Q: The target is an NPCBM/NEW2 domain-containing protein from Streptomyces, possibly just one domain of it: MNSRSSVEIALNRQCTTFSAWAGVDGLSLFTDGAVRFSVYADGQRLWQSGALGYEDPAVAVQVSLAGRKSLRLVVEQAGPGRLPTLASWADAVISCR

The starting binder is a nanobody: QVQLVETGGGLVQAGGSLRLSCAASGNVGGINMYGWYRQAPGKQRELVAAIDIDGSITYADSVQGRFTISRDNAKNAVYLQMNSLTPEDTAVYFCNAQPRLSPSYKIRIQYWGQGTQVTVSS

The predicted pose of the binder on its target:
């Protein structure tokens, strides 16, 4: 079973950074699968996590968006097993000028 | 998209005053909060003052009683009146704007100006 979610945000070349904590909430104890987080800008992958499950600490990401027209954030299943239900980008912030 | 332009920085003697202005343009109708931040060389950027759409104001402890934030919604402008300045107030001051969250927001977009230098000499 594969599950994937994504969001795309227009930047119009006016933003400088994206930051967040990528992780699975511990309340996902009833789903023990893993997910992978990825950050794309203008189709280029800027950052990708390892496979993260409920027992893993959240991973900080900070990437430059200078000169970029779009940002895409992706969360997808990373291996066999059940899907985590509480995977998220915590404290996600885009800074723009 | 929102653009912020700061003016009013400069050199002032300790004990003096400055008034900073921030003009906002673009799609400003979605802004919930404006703020002033500052960053001295070698330090992290810190909040100085913030004012939200309902008029609630927050100040950093270090400026309480000396600085006053205000806004003019008709002009889409935010101001910082800075009195009783000390050399420790020397920093680049940045205007910041944050939009209202919507039900679909999981990501905050915040906007920054270019900054205006404030230098307080003894």
């Amino acid at each position: 079973m594969n599950s994937r979610s994504s969001v795309e945000i227009a930047l119009n070349r006016q933003c400088t950074t994206f930051s967040a904590w990528a992780g699975v909430d511990g309340l996902s104890l009833f789903t023990d699968g893993a997910v992978r987080f990825s950050v794309y800008a203008d189709g280029q992958r800027l950052w990708q996590s390892g496979a993260l499950g409920y027992e893993d600490p959240a991973v900080a990401v900070q990437v430059s968006l200078a000169g970029r027209k779009s940002l895409r954030l992706v969360v997808e299943q990373a291996g066999p097993g059940r899907l985590p239900t509480l995977a998220s980008w915590a404290d996600a912030v885009i800074s723009c000028r | 998209q929102v653009q912020l332009v700061e003016t009013g920085g400069g050199l002032v003697q300790a004990g003096g005053s400055l008034r900073l202005s921030c003009a906002a343009s673009g799609n400003v109708g979605g802004i919930n909060m404006y703020g002033w931040y500052r960053q001295a060389p070698g330090k992290q950027r810190e909040l100085v003052a913030a004012i939200d759409i309902d008029g609630s104001i927050t100040y950093a402890d270090s400026v309480q009683g000396r600085f006053t934030i205000s806004r003019d919604n008709a002009k889409n402008a935010v101001y910082l009146q800075m009195n009783s300045l000390t050399p420790e107030d020397t920093a680049v001051y940045f205007c910041n704007a944050q939009p209202r969250l919507s039900p679909s927001y999981k990501i905050r977009i915040q906007y920054w100006g270019q900054g205006t230098q404030v230098t307080v000499s003894s």

Where do they meet?

A: The binder's CDR3 loop and adjoining Trp112 run along a target strand, making backbone hydrogen bonds to Ala92, Ile94 and Cys96. All structures and outcomes here are predicted by a model, with no binding measured. Numbering is sequential along each chain, not by antibody convention.

Q: What comes of swapping the binder's lysine 106 to arginine, isoleucine 109 to valine and tyrosine 111 to lysine?

A: In CDR3, Lys106 grazes the target's Trp89 and Ala92, Ile109 rests on its Ile94, and Tyr111 on its Cys96. The variant is far inferior by the score, with no reliable placement. Reduced nonpolar contact may contribute.

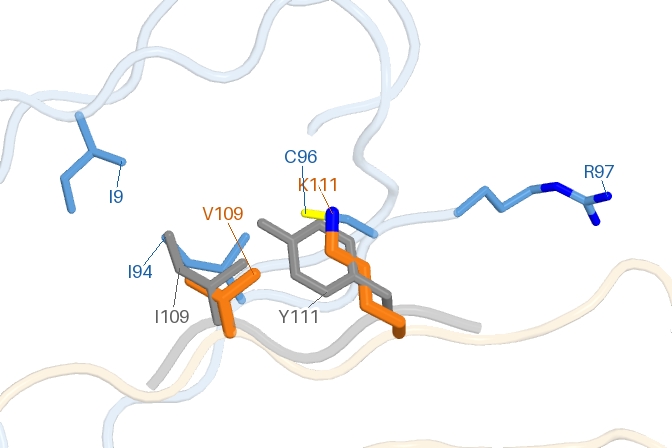
Isoleucine 109 to valine and tyrosine 111 to lysine near target Ile94 and Cys96, with old side chains gray, new ones orange and target residues blue. Throughout, dashed lines are the polar contacts of just the one model drawn; the text goes by what most predictions agree on, which may be fewer bonds.

Q: And lysine 106 to arginine, isoleucine 107 to serine and isoleucine 109 to alanine?

A: The binder's Ile107 nestles among target Ile9, Leu73, Ala92 and Ile94. This step is also far inferior. No dependable pose emerges, plausibly because both isoleucines give up hydrophobic bulk.

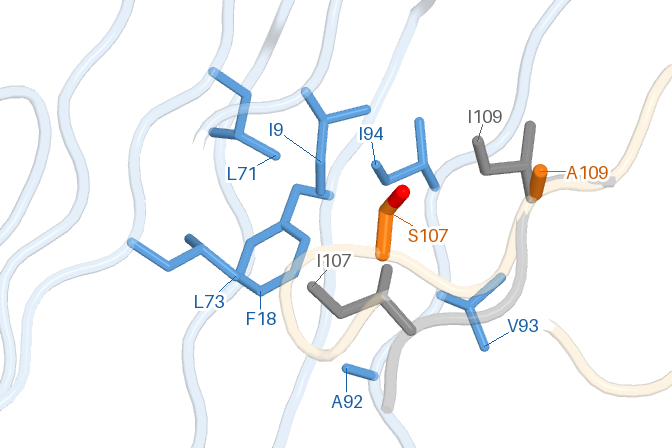
Isoleucine 107 to serine and isoleucine 109 to alanine, overlaid on the earlier pose near target Ile9, Leu73 and Ile94.

Q: What about isoleucine 107 to leucine alone?

A: That swap, at the same hydrophobic patch, is inferior by the score and leaves the pose uncertain. Leucine is equally large but branches differently, so shape probably matters.

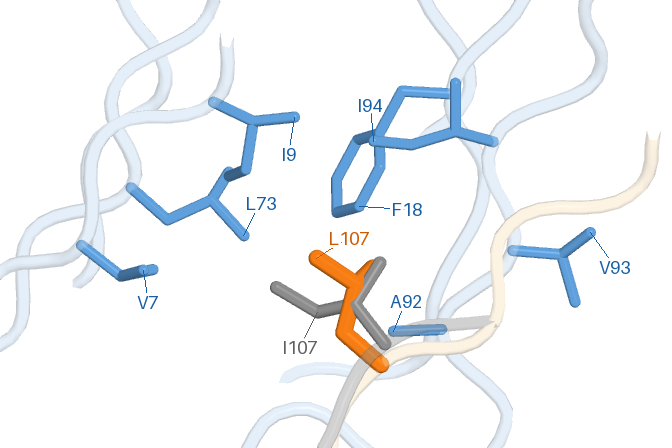
Isoleucine 107 to leucine near target Ile9, Leu73 and Ile94.

Q: Lysine 106 to asparagine, isoleucine 109 to methionine and glutamine 110 to arginine?

A: The binder's Gln110 lies against target Val93, hydrogen-bonds to Ser95 and pairs its backbone with Ile94 and Cys96. The result is inferior, without a trustworthy pose, and no single swap can be blamed.

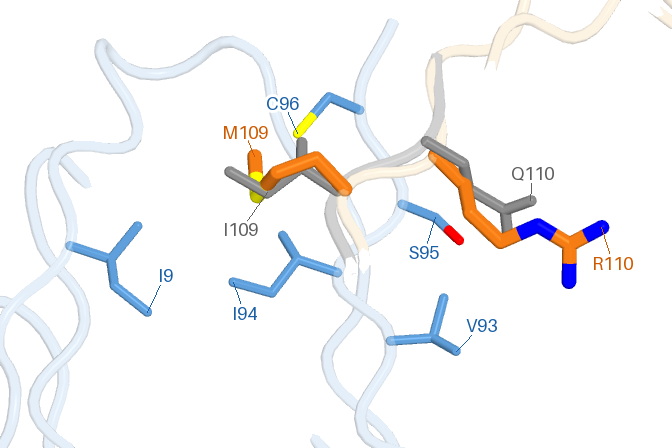
Glutamine 110 to arginine and isoleucine 109 to methionine near target Val93, Ile94 and Ser95.

Q: How do arginine 108 to glycine and tyrosine 111 to phenylalanine fare?

A: The binder's Arg108 touches target Val93 and makes backbone bonds to Ala92 and Ile94. By the score, the pair is far inferior. Placement is unresolved; glycine's flexibility may undermine the strand pairing.

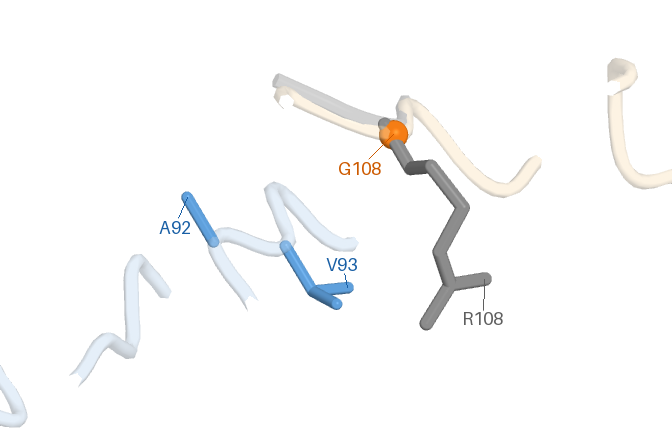
Arginine 108 to glycine near target Ala92 and Val93.

Q: Glycine 29 to serine with glutamine 110 to alanine?

A: Gly29, in CDR1, has no lasting target contact, while Gln110 meets target Val93 and Ser95. This step is inferior and gives no clear pose, perhaps because alanine cannot replace glutamine's side-chain contacts.

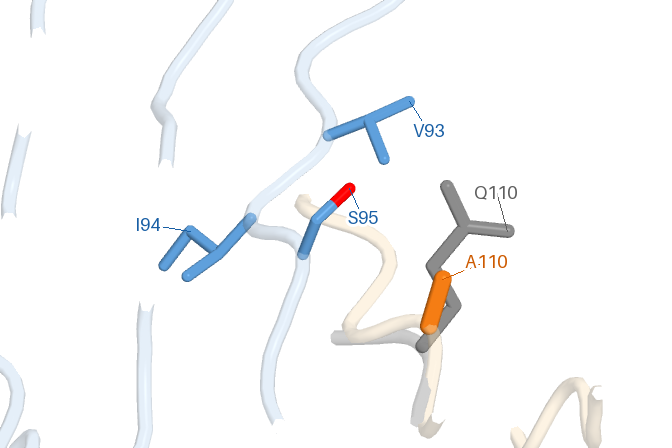
Glutamine 110 to alanine near target Val93 and Ser95.

Q: And glutamine 110 to alanine with isoleucine 109 to valine?

A: Together the original side chains cover target Val93 through Ser95. The variant is far inferior, again with uncertain placement. Trimming both neighbours may leave too little against the strand.

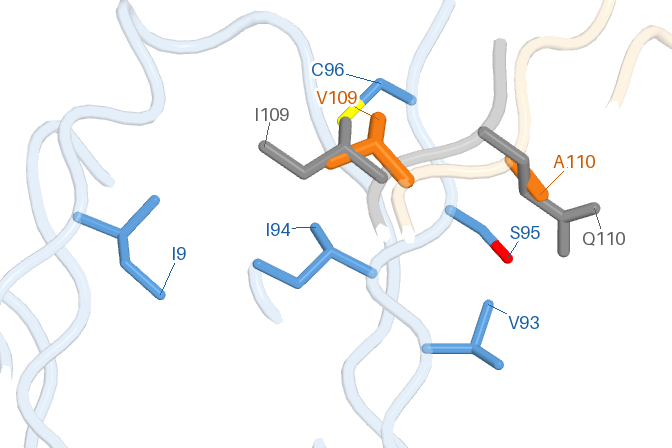
Glutamine 110 to alanine and isoleucine 109 to valine near target Val93, Ile94 and Ser95.

Q: What about tyrosine 105 to tryptophan, lysine 106 to serine and glutamine 110 to glutamate?

A: Of these CDR3 residues, only Tyr105 lacks a regular target contact. The combination is superior to the start by the score and becomes the working design. Trp105 brushes target Trp89, while Ser106 and Glu110 keep their predecessors' contacts. Glutamate preserves glutamine's reach, but the contacts do not clearly explain the gain.

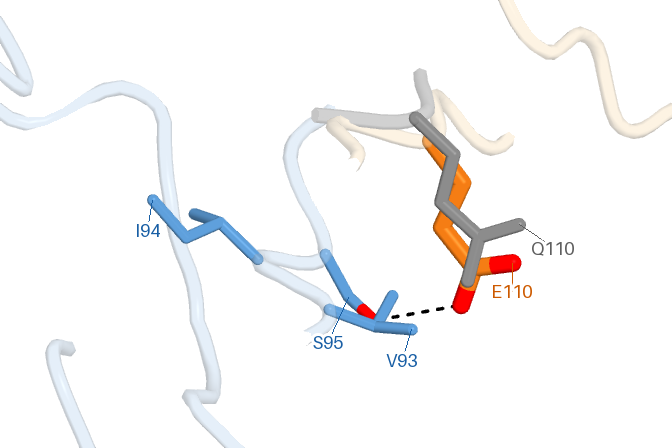
Glutamine 110 to glutamate near target Val93 and Ser95.

Q: From there, serine 104 to glycine, arginine 108 to lysine and tyrosine 111 to lysine?

A: In CDR3, Ser104 has no stable partner, Arg108 pairs with the target strand, and Tyr111 meets target Cys96. This is far inferior to the working design, with no reliable pose. Losing the aromatic ring is one possible cause.

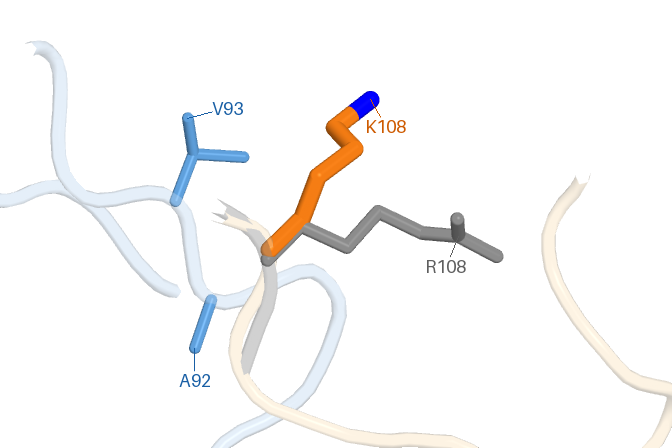
Arginine 108 to lysine near target Ala92 and Val93.

Q: What does tyrosine 111 to glycine do alone?

A: It removes the ring lying on target Cys96 and proves far inferior. The binder cannot be placed confidently, suggesting that tyrosine supplies packing, backbone stiffness or both.

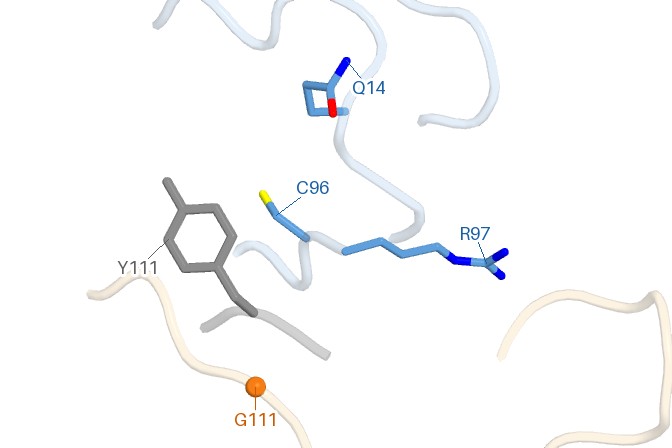
Tyrosine 111 to glycine near target Gln14, Cys96 and Arg97.

Q: And that swap together with serine 104 to arginine?

A: Ser104 has no steady contact to lose. The outcome is again far inferior and the pose unresolved, so arginine apparently cannot make up for the missing tyrosine.

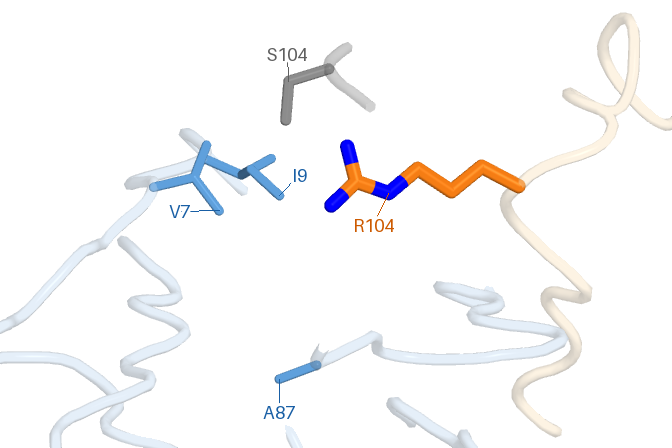
Serine 104 to arginine, overlaid on the earlier pose near target Val7, Ile9 and Ala87.

Q: Glutamate 110 to asparagine?

A: The binder's Glu110 leans on target Val93 and hydrogen-bonds to Ser95. Asparagine is far inferior by the score, with no dependable placement. Since glutamine and glutamate both fit, its shorter reach or weaker strand preference is a likelier cause than charge.

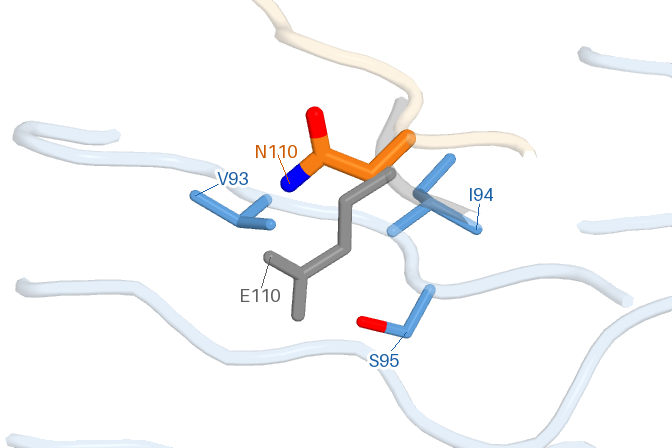
Glutamate 110 to asparagine near target Val93 and Ser95.

Q: How about proline 103 to serine with tyrosine 111 to histidine?

A: Pro103, in CDR3, makes no persistent contact, whereas Tyr111 covers target Cys96. The pair is inferior. Ser103 finds no partner and His111 only grazes Cys96, so the smaller, more polar ring may pack less well.

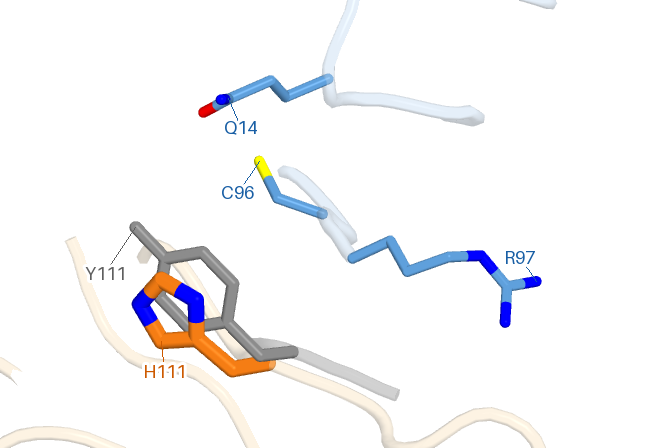
Tyrosine 111 to histidine near target Gln14 and Cys96.

Q: Proline 103 to threonine?

A: Replacing that unengaged proline is superior by the score, and the swap joins the working design. Thr103 now meets target Val7, and the binder's Trp105 settles against target Ser5, Ser6 and Val7. Removing proline's constraint may let the loop reach this second strand.

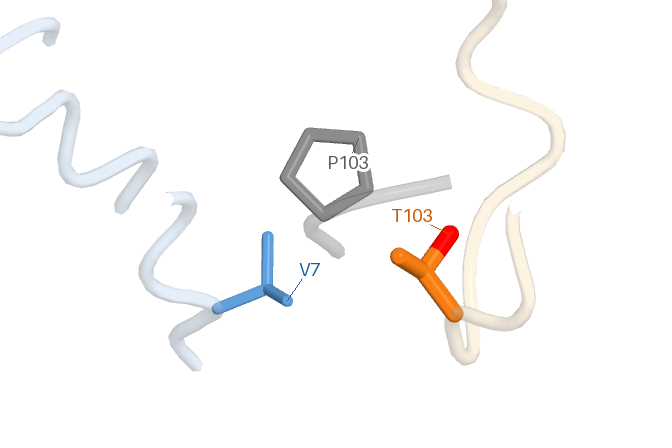
Proline 103 to threonine near target Val7, with the old binder overlaid on the new pose.

Q: Valine 28 to threonine with isoleucine 109 to valine?

A: Val28, in CDR1, has no consistent contact; Ile109 sits on target Ile94. This step is far inferior. Val109 touches target Ile94 and Cys96, but Thr103 loses target Val7 and Trp105 loses target Leu73. The loop may shift, though either swap could be responsible.

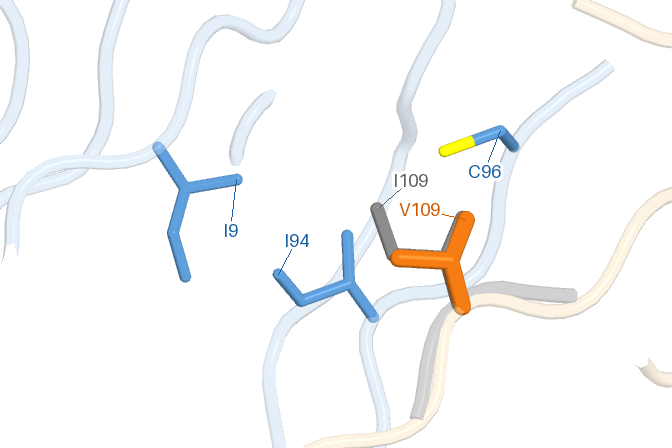
Isoleucine 109 to valine near target Ile94 and Cys96.

Q: Glycine 30 to serine with serine 104 to isoleucine?

A: Neither Gly30, in CDR1, nor Ser104 steadily touches the target. The score puts this variant as superior, and both swaps carry forward. Ile104 lies against target Val7, Ser30 remains unengaged, and Glu110 loses its hydrogen bond to target Ser95. The added hydrophobic contact plausibly helps, although it is not tested alone.

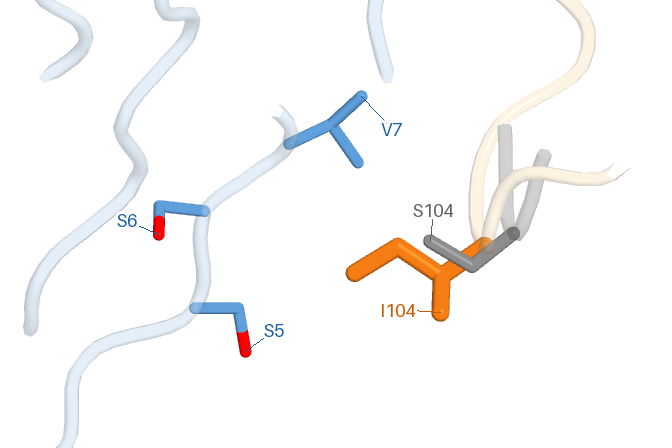
Serine 104 to isoleucine near target Ser5, Ser6 and Val7.

Q: Threonine 103 to serine, arginine 108 to alanine and tyrosine 111 to phenylalanine?

A: These residues touch target Val7, Val93 and Cys96, respectively. The variant is inferior to the working design. Those contacts persist, and binder Phe111, Leu101 and Trp105 add target Gln14, Ile9 and Ser88, respectively. However, Ile104 leaves target Val7, a loss that may outweigh the additions.

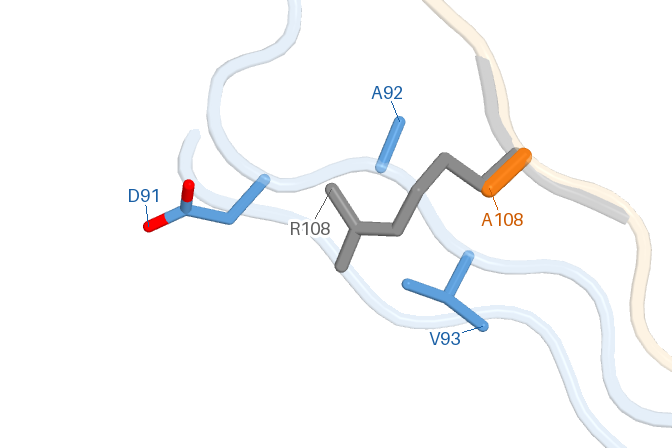
Arginine 108 to alanine near target Asp91, Ala92 and Val93.

Q: Which design is best overall?

A: The one carrying Ser30, Thr103, Ile104, Trp105, Ser106 and Glu110: QVQLVETGGGLVQAGGSLRLSCAASGNVGSINMYGWYRQAPGKQRELVAAIDIDGSITYADSVQGRFTISRDNAKNAVYLQMNSLTPEDTAVYFCNAQPRLSTIWSIRIEYWGQGTQVTVSS

It is far superior to the start by the score, and its interface is predicted with moderate confidence.

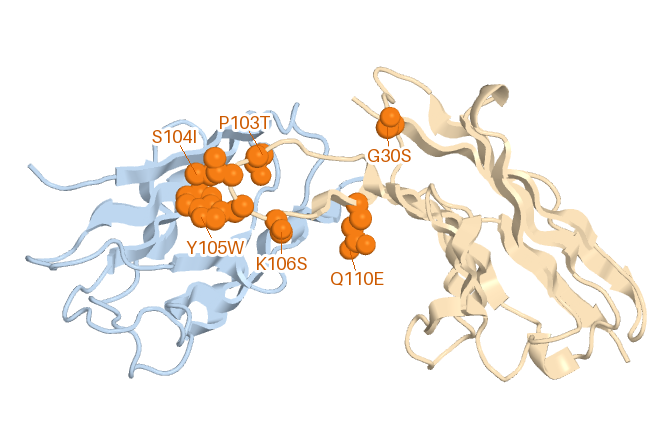
The whole final complex, with the target pale blue, the binder pale orange and side chains that differ from the start as orange spheres.

Q: What does this target want from a binder?

A: The predictions favor a strand in which binder residues 108, 110 and 112 pair with the backbone of target Ala92, Ile94 and Cys96. Single swaps support isoleucine at 107 for the hydrophobic patch, a long polar side chain such as glutamate at 110, and tyrosine at 111 over target Cys96. Keeping Arg108 and Ile109 also looks prudent, though that evidence comes only from combined swaps.

Earlier in the loop, they favor threonine at 103 and, less certainly, hydrophobic bulk from Ile104 and Trp105 around target Val7, with the tryptophan also reaching target Leu73, Val75 and Trp89. They disfavor glycine or shortened side chains in the pairing strand, and even a change of branching at 107.